# Side-chain swaps in a minibinder for PqqD

The target was bacterial coenzyme PQQ synthesis protein D (PqqD): MTAFTLNPDTQLQLNPDITFGDVDGEIIALNIQTGFFLNLNSSASYIFSLLDKATPRTLGDIYKQVQAVYDVQDDVCRSEVSGFITHCLEVGLLQQLE

The starting design was a 90-residue minibinder: NPKKKAAKKGDDEESLGIPYTGGPIKAKDAPLILRNINYHKRLKKNGEGSPKELKELKDLIITMFRLLKKAPDASDEIIDEIEKEIKEIQ

Modelled complex:
Amino acid sequence: MTAFTLNPDTQLQLNPDITFGDVDGEIIALNIQTGFFLNLNSSASYIFSLLDKATPRTLGDIYKQVQAVYDVQDDVCRSEVSGFITHCLEVGLLQQLE
Amino acid sequence: NPKKKAAKKGDDEESLGIPYTGGPIKAKDAPLILRNINYHKRLKKNGEGSPKELKELKDLIITMFRLLKKAPDASDEIIDEIEKEIKEIQ
């Protein structure tokens, strides 16, 4: 298990080796190098859509964008978004920048 | 102002509900590939989706199929079925 240290200044972007598409409001994304895919629900798809392959975005900004769209408690937002981001890092959909 | 992804109100404000499924592509994922093909056909039939969105979905379908063909548990029958369906969207 790879440990990722996440904080609001952590910079994230899509792994350039992924292929993804929107299927009726739910994203399916896969990393062709690892062979892993995820099928994301609408909330996860929104979070994923905030990222791209060229321009990194901070985790703190992701929290803010999610809270602007979803009416959830701050601690729930941070916990659930961070858990999702960690999983995406583990399966190679995202990469963390220094 | 984006019109979707509006804040959800009501009974369940406690969770974003981030369920996801996934893993390595296996024979059991063939129905998902077929569902994606049918969705692509529906978009084209209805004149929905931008050219970019349709291309991204087709590229996804083709990539998932390439991985399915490498799965040791995928039968020739399901591979042939999906290949036939993919030819219909190309």

The site had three parts. A binder strand paired with the target's backbone at Phe37 and Asn39, the preceding loop lay against the target's helices, and two binder helices covered a hydrophobic sheet face bearing target Val23, Ile28 and Leu30.

All structures and binding outcomes here were computed, not measured. Each mutant was compared with its parent, the best design so far.

## 1. Gly23→Asp

Binder Gly23 made a backbone hydrogen bond with target Phe37. With this swap made, the binder was predicted to bind worse, so glycine stayed. Aspartate kept that bond, but the one between binder Pro19 and target Asn41 disappeared. Adding a charged side chain may have disturbed the strand pairing.

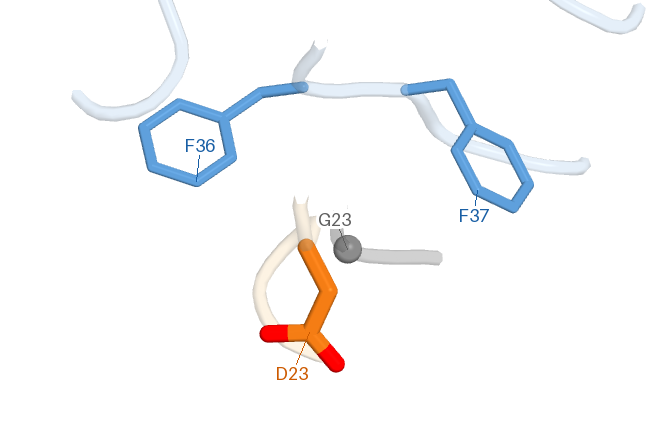
Gly23→Asp, with the old residue gray, the new orange, and target Phe36 and Phe37 blue. Throughout, dashed lines are the polar contacts of just the one model drawn; some don't hold up in repeat predictions, and the text doesn't count them.

## 2. Tyr39→Met

Tyr39, on the binder's first helix, rested against target Val23 and Asp24. Swapping in methionine gave a weaker predicted binder, which was dropped. Met39 reached only Val23, suggesting that the broad ring covered this partly polar edge better.

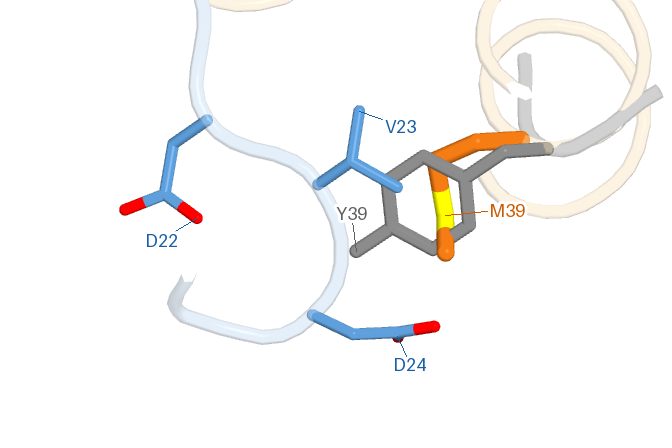
Tyr39→Met beside target Asp22, Val23 and Asp24.

## 3. Asp29→Asn and Arg35→Met

On the same helix, Asp29 contacted target Phe37, while Arg35 grazed target Val23 and Glu26. When both swaps were introduced, modelled binding weakened, and neither was kept. Asn29 still met Phe37, but Met35 found no lasting partner. Either lost charge could have mattered, despite a new salt bridge from binder Arg42 to target Asp24.

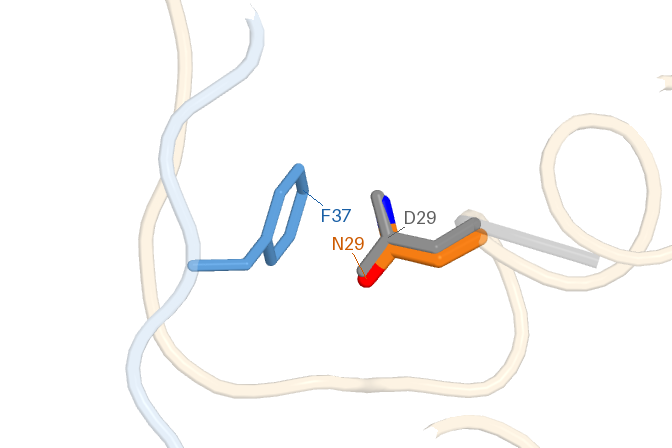
Asp29→Asn beside target Phe37.

## 4. Ala7→Lys and Pro24→Lys

Binder Ala7 sat in a loop without a consistent contact, and Pro24 ended the strand against target Phe36. After these swaps, the binder was expected to bind tighter and became the parent. Lys24 kept the Phe36 contact, and Lys7 brushed target Asp71. Charge attraction or a less constrained strand may have helped, but neither swap was tested alone.

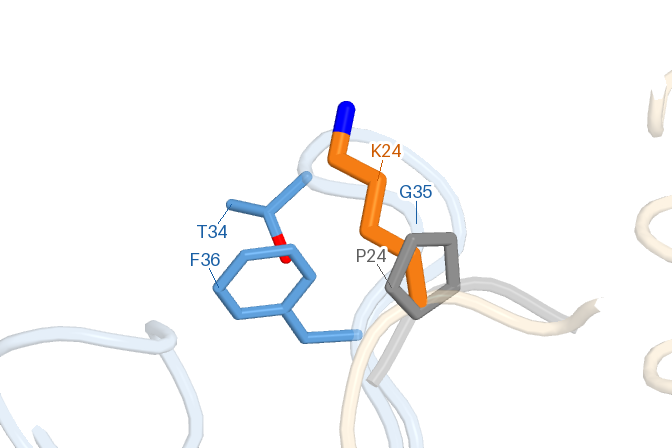
Pro24→Lys near target Thr34, Gly35 and Phe36.

## 5. Leu32→Tyr

From the binder's first helix, Leu32 nestled against target Ile28 and Phe37. With tyrosine there, the binder was predicted to bind far worse, so leucine stayed. Tyr32 held neither contact, probably because its larger, rigid ring could not fit the same hydrophobic space.

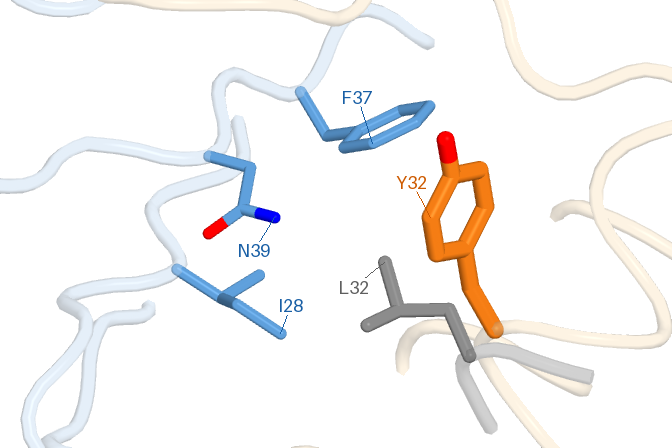
Leu32→Tyr with target Ile28, Phe37 and Asn39.

## 6. Ile25→Asn and Arg35→Glu

Just past the binder's strand, Ile25 leaned on target Phe37, while binder Arg35 had no stable contact. Swapping in this pair produced a much weaker predicted binder, which was discarded. The mutant could not be placed reliably, leaving its contacts unknown. Lost hydrophobic packing and added negative charge were both plausible causes.

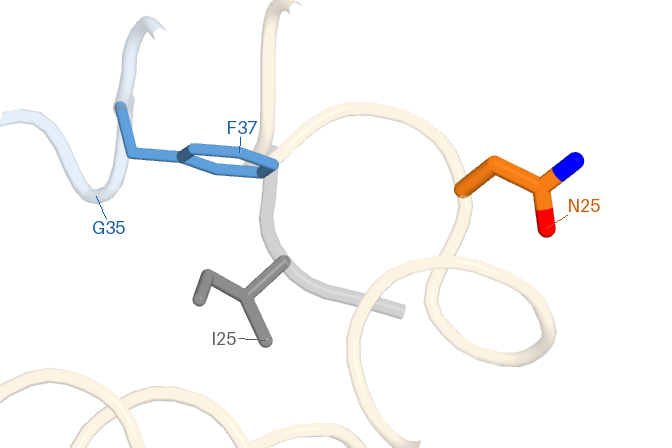
Ile25→Asn, overlaid on the parent's pose, near target Gly35 and Phe37.

## 7. Pro19→Glu

Binder Pro19, just before the strand, bonded to the backbone of target Asn41 and touched Ser42 beside it. Once glutamate was introduced, predicted binding improved, and the swap was carried forward. Glu19 added a backbone hydrogen bond to Asn41, and binder Gly17 gained bonds to target Asn41 and Ser43. Proline lacks a backbone NH, so the benefit probably came from supplying one and relaxing the loop.

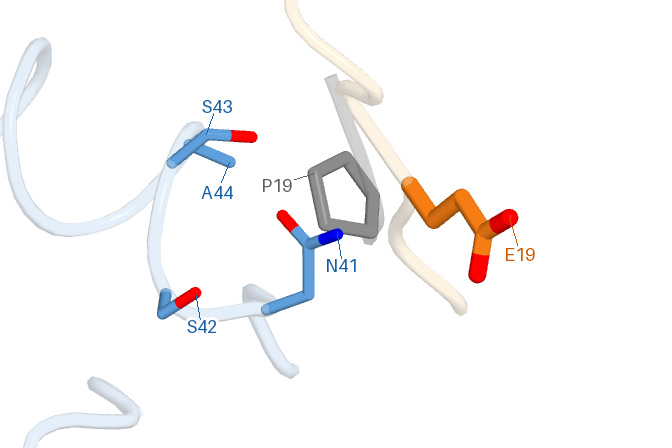
Pro19→Glu alongside target Asn41, Ser42 and Ser43.

## 8. Tyr20→Ala and Thr21→His

On the binder's strand, Tyr20 touched target Leu38, Leu40, Phe84 and His87, and Thr21 paired with target Asn39. After both swaps, the binder was expected to bind as before, and the parent stayed. His21 preserved the pairing, while Ala20 reached only Phe84. The contacts did not explain why losing so much packing was tolerated.

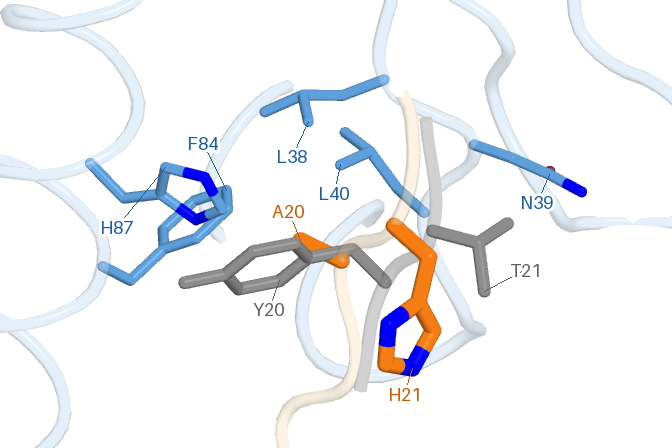
Tyr20→Ala and Thr21→His among target Leu38, Asn39, Leu40, Phe84 and His87.

## 9. Arg35→Lys and Asp59→Ser

These residues, one on each binder helix, only skimmed target Val23 and Thr19, respectively. With both swaps made, the binder was predicted to bind about equally well, and neither was adopted. The replacements also made only glancing contacts, consistent with positions on the rim.

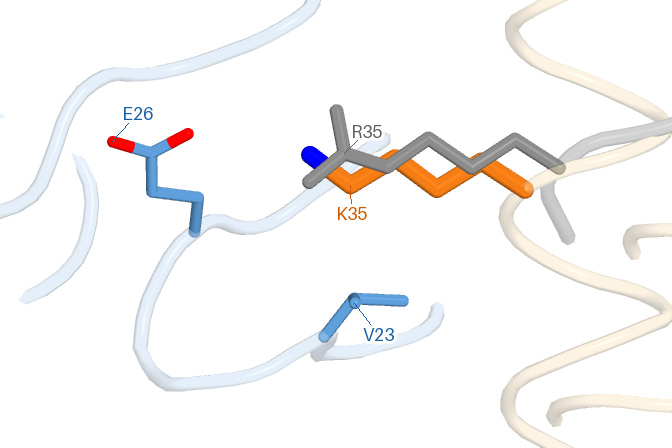
Arg35→Lys near target Val23 and Glu26.

## 10. Tyr20→Phe and Tyr39→Leu

Binder Tyr20 occupied the patch around target Phe84, and binder Tyr39 met target Val23. Swapping both left a weaker predicted binder, so the parent stood. The new residues kept those contacts, though binder Lys4 lost target Val69. The earlier methionine result cast suspicion on position 39, without proving it responsible.

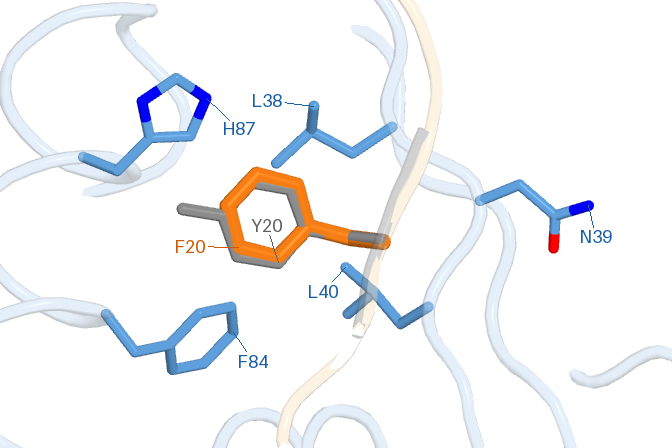
Tyr20→Phe facing target Leu38, Leu40, Phe84 and His87.

## 11. Leu67→Phe

Leu67, on the binder's second helix, touched target Leu30 and Gly35. When phenylalanine was introduced, computed binding improved, giving a new parent. The ring kept both contacts and added target Ile32 and Thr34, apparently covering this turn more fully.

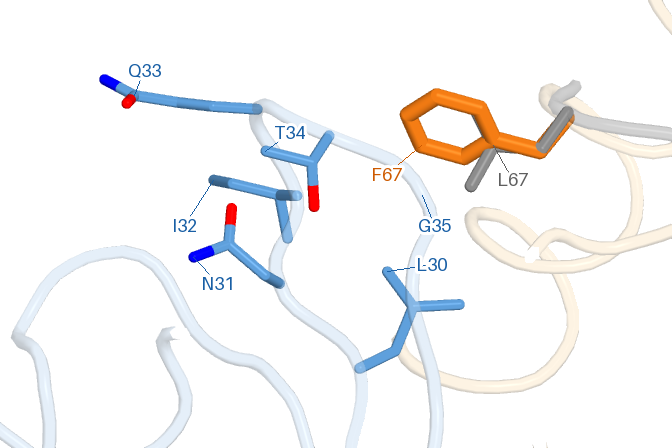
Leu67→Phe at the target segment from Leu30 to Gly35.

## 12. Leu16→Val and Glu19→Asp

In the binder's loop, Leu16 lay against target Val66, Tyr70 and Val72, and Glu19 bonded to target Asn41. After both were shortened, predicted binding was much as before, and the parent was retained. Those contacts survived, although binder Gly17 and Ile18 lost bonds to target Ser43. Exact side-chain length seemed unimportant here.

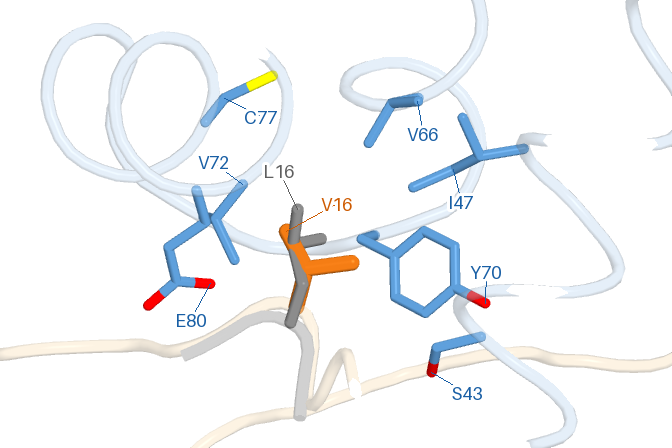
Leu16→Val among target Ser43, Val66, Tyr70, Val72 and Glu80.

## 13. Asn36→Ile and Phe67→His

Asn36, on the binder's first helix, hardly reached target Val23 and Ile28, while binder Phe67 covered the turn around target Ile32. With these swaps made, the binder was predicted to bind better, and both were kept.

Ile36 settled against Val23 and Ile28, a natural match for a hydrophobic side chain. His67 traded some packing for a hydrogen bond to the Ile32 backbone, and binder Ile25 gained a backbone bond with target Gly35. Either swap, or both, could have driven the gain.

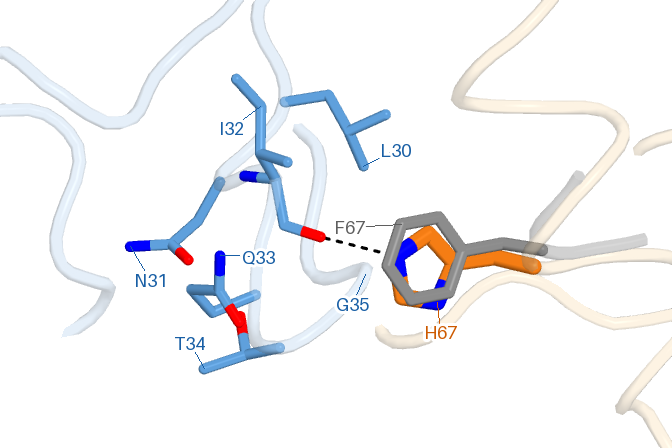
Phe67→His beside target Leu30, Ile32, Thr34 and Gly35.

## 14. Tyr20→Phe and Glu56→Leu

Binder Tyr20 still faced the patch around target Phe84, and Glu56, on the second helix, grazed target Thr19 and Phe20. Swapping in this pair left predicted binding much like the parent's, so neither was kept. Both replacements touched the same residues as before, suggesting that the tyrosine hydroxyl was dispensable.

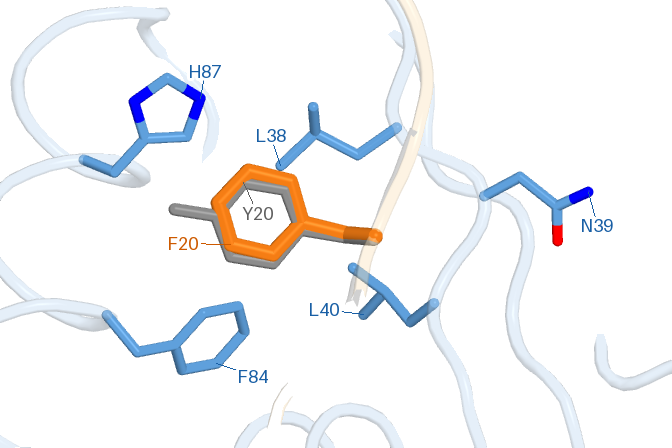
Tyr20→Phe with target Leu38, Leu40, Phe84 and His87.

## 15. Tyr20→Ile

This time binder Tyr20, lying against target Leu38, Leu40, Phe84 and His87, changed alone. With isoleucine introduced, modelled binding stayed about the same, and tyrosine remained. Ile20 reached the same partners, so the patch apparently did not require an aromatic ring.

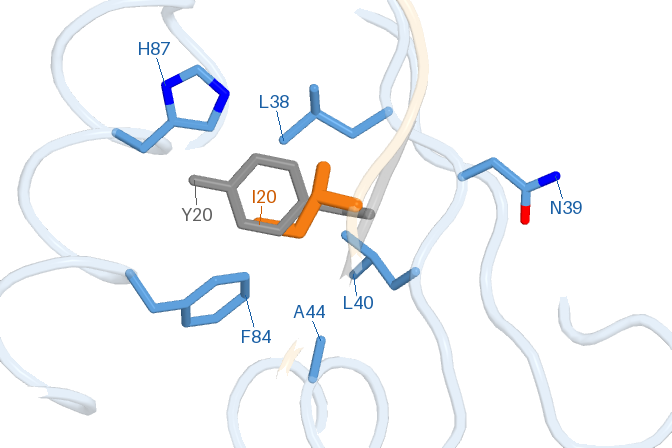
Tyr20→Ile among target Leu38, Leu40, Phe84 and His87.

## 16. Glu14→Ser

Binder loop residue Glu14 lightly touched target Val76 and Glu80. After this swap, the binder was expected to bind as before, and the parent stood. Ser14 brushed only Val76. Any repulsion between the two glutamates had probably been minor.

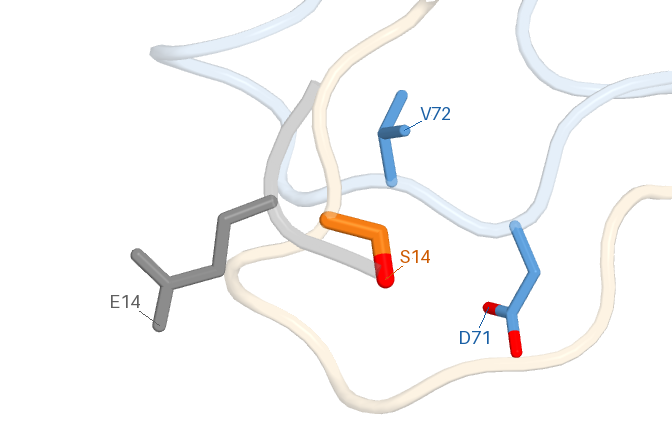
Glu14→Ser shown with target Asp71 and Val72.

## 17. Lys24→Tyr and Leu60→Lys

Binder Lys24 now only skimmed target Thr34, Gly35 and Phe36, while Leu60, on the second helix, pressed against target Thr19, Phe20 and Ile28. With both swaps made, the binder was predicted to bind far worse, and they were rejected.

Tyr24 rested on Thr34 and Phe36. Lys60 hydrogen-bonded to Thr19 and met target Val23 but lost leucine's packing, and binder Ile36 lost Ile28. A charge on this hydrophobic face was the likelier culprit, though it was not tested alone.

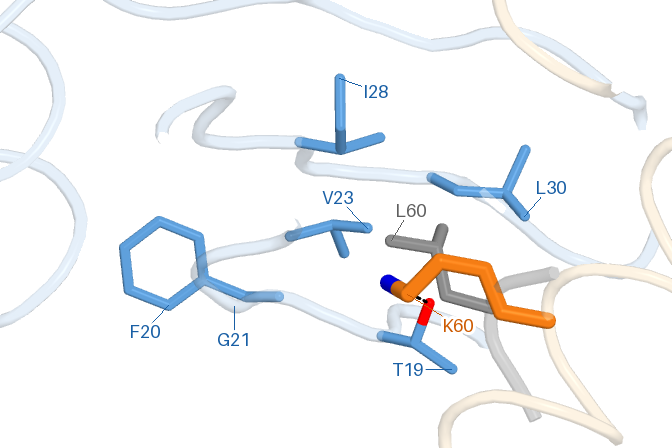
Leu60→Lys near target Thr19, Phe20, Val23 and Ile28.

## What PqqD wants from a binder

The best design was mutant 13, predicted to bind far better than the start. It carried Ala7→Lys, Pro19→Glu, Pro24→Lys, Asn36→Ile and Leu67→His, the last by way of phenylalanine.

Its sequence was: NPKKKAKKKGDDEESLGIEYTGGKIKAKDAPLILRIINYHKRLKKNGEGSPKELKELKDLIITMFRHLKKAPDASDEIIDEIEKEIKEIQ

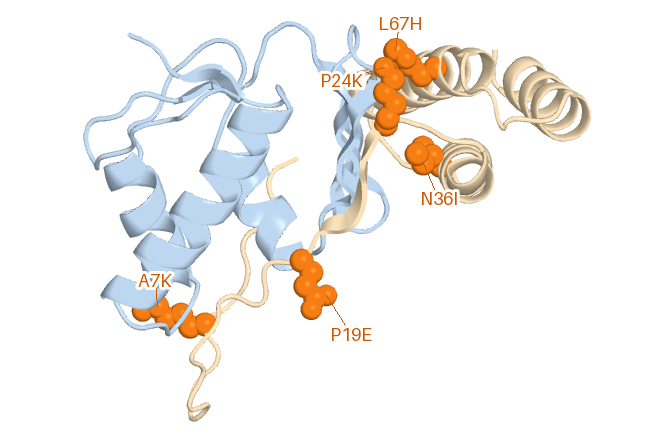
The final complex, with the target pale blue, the binder pale orange, and side chains that differ from the start as orange spheres.

The predictions favored a binder backbone that hydrogen-bonded along the target from Gly35 to Ser43, with glycine at binder position 23 and glutamate or aspartate rather than proline at 19. Over the target's sheet, they favored aliphatic binder residues, most clearly Leu32 and, from paired swaps, Ile25, Ile36 and Leu60. Tyrosine suited binder position 39, while 67 did well with phenylalanine or, alongside Ile36, histidine. Binder positions 16 and 20 accepted smaller hydrophobic side chains.

The modelled results argued against a bulky ring at binder position 32, aspartate at 23 and, less directly, polar or charged residues at 25 and 60.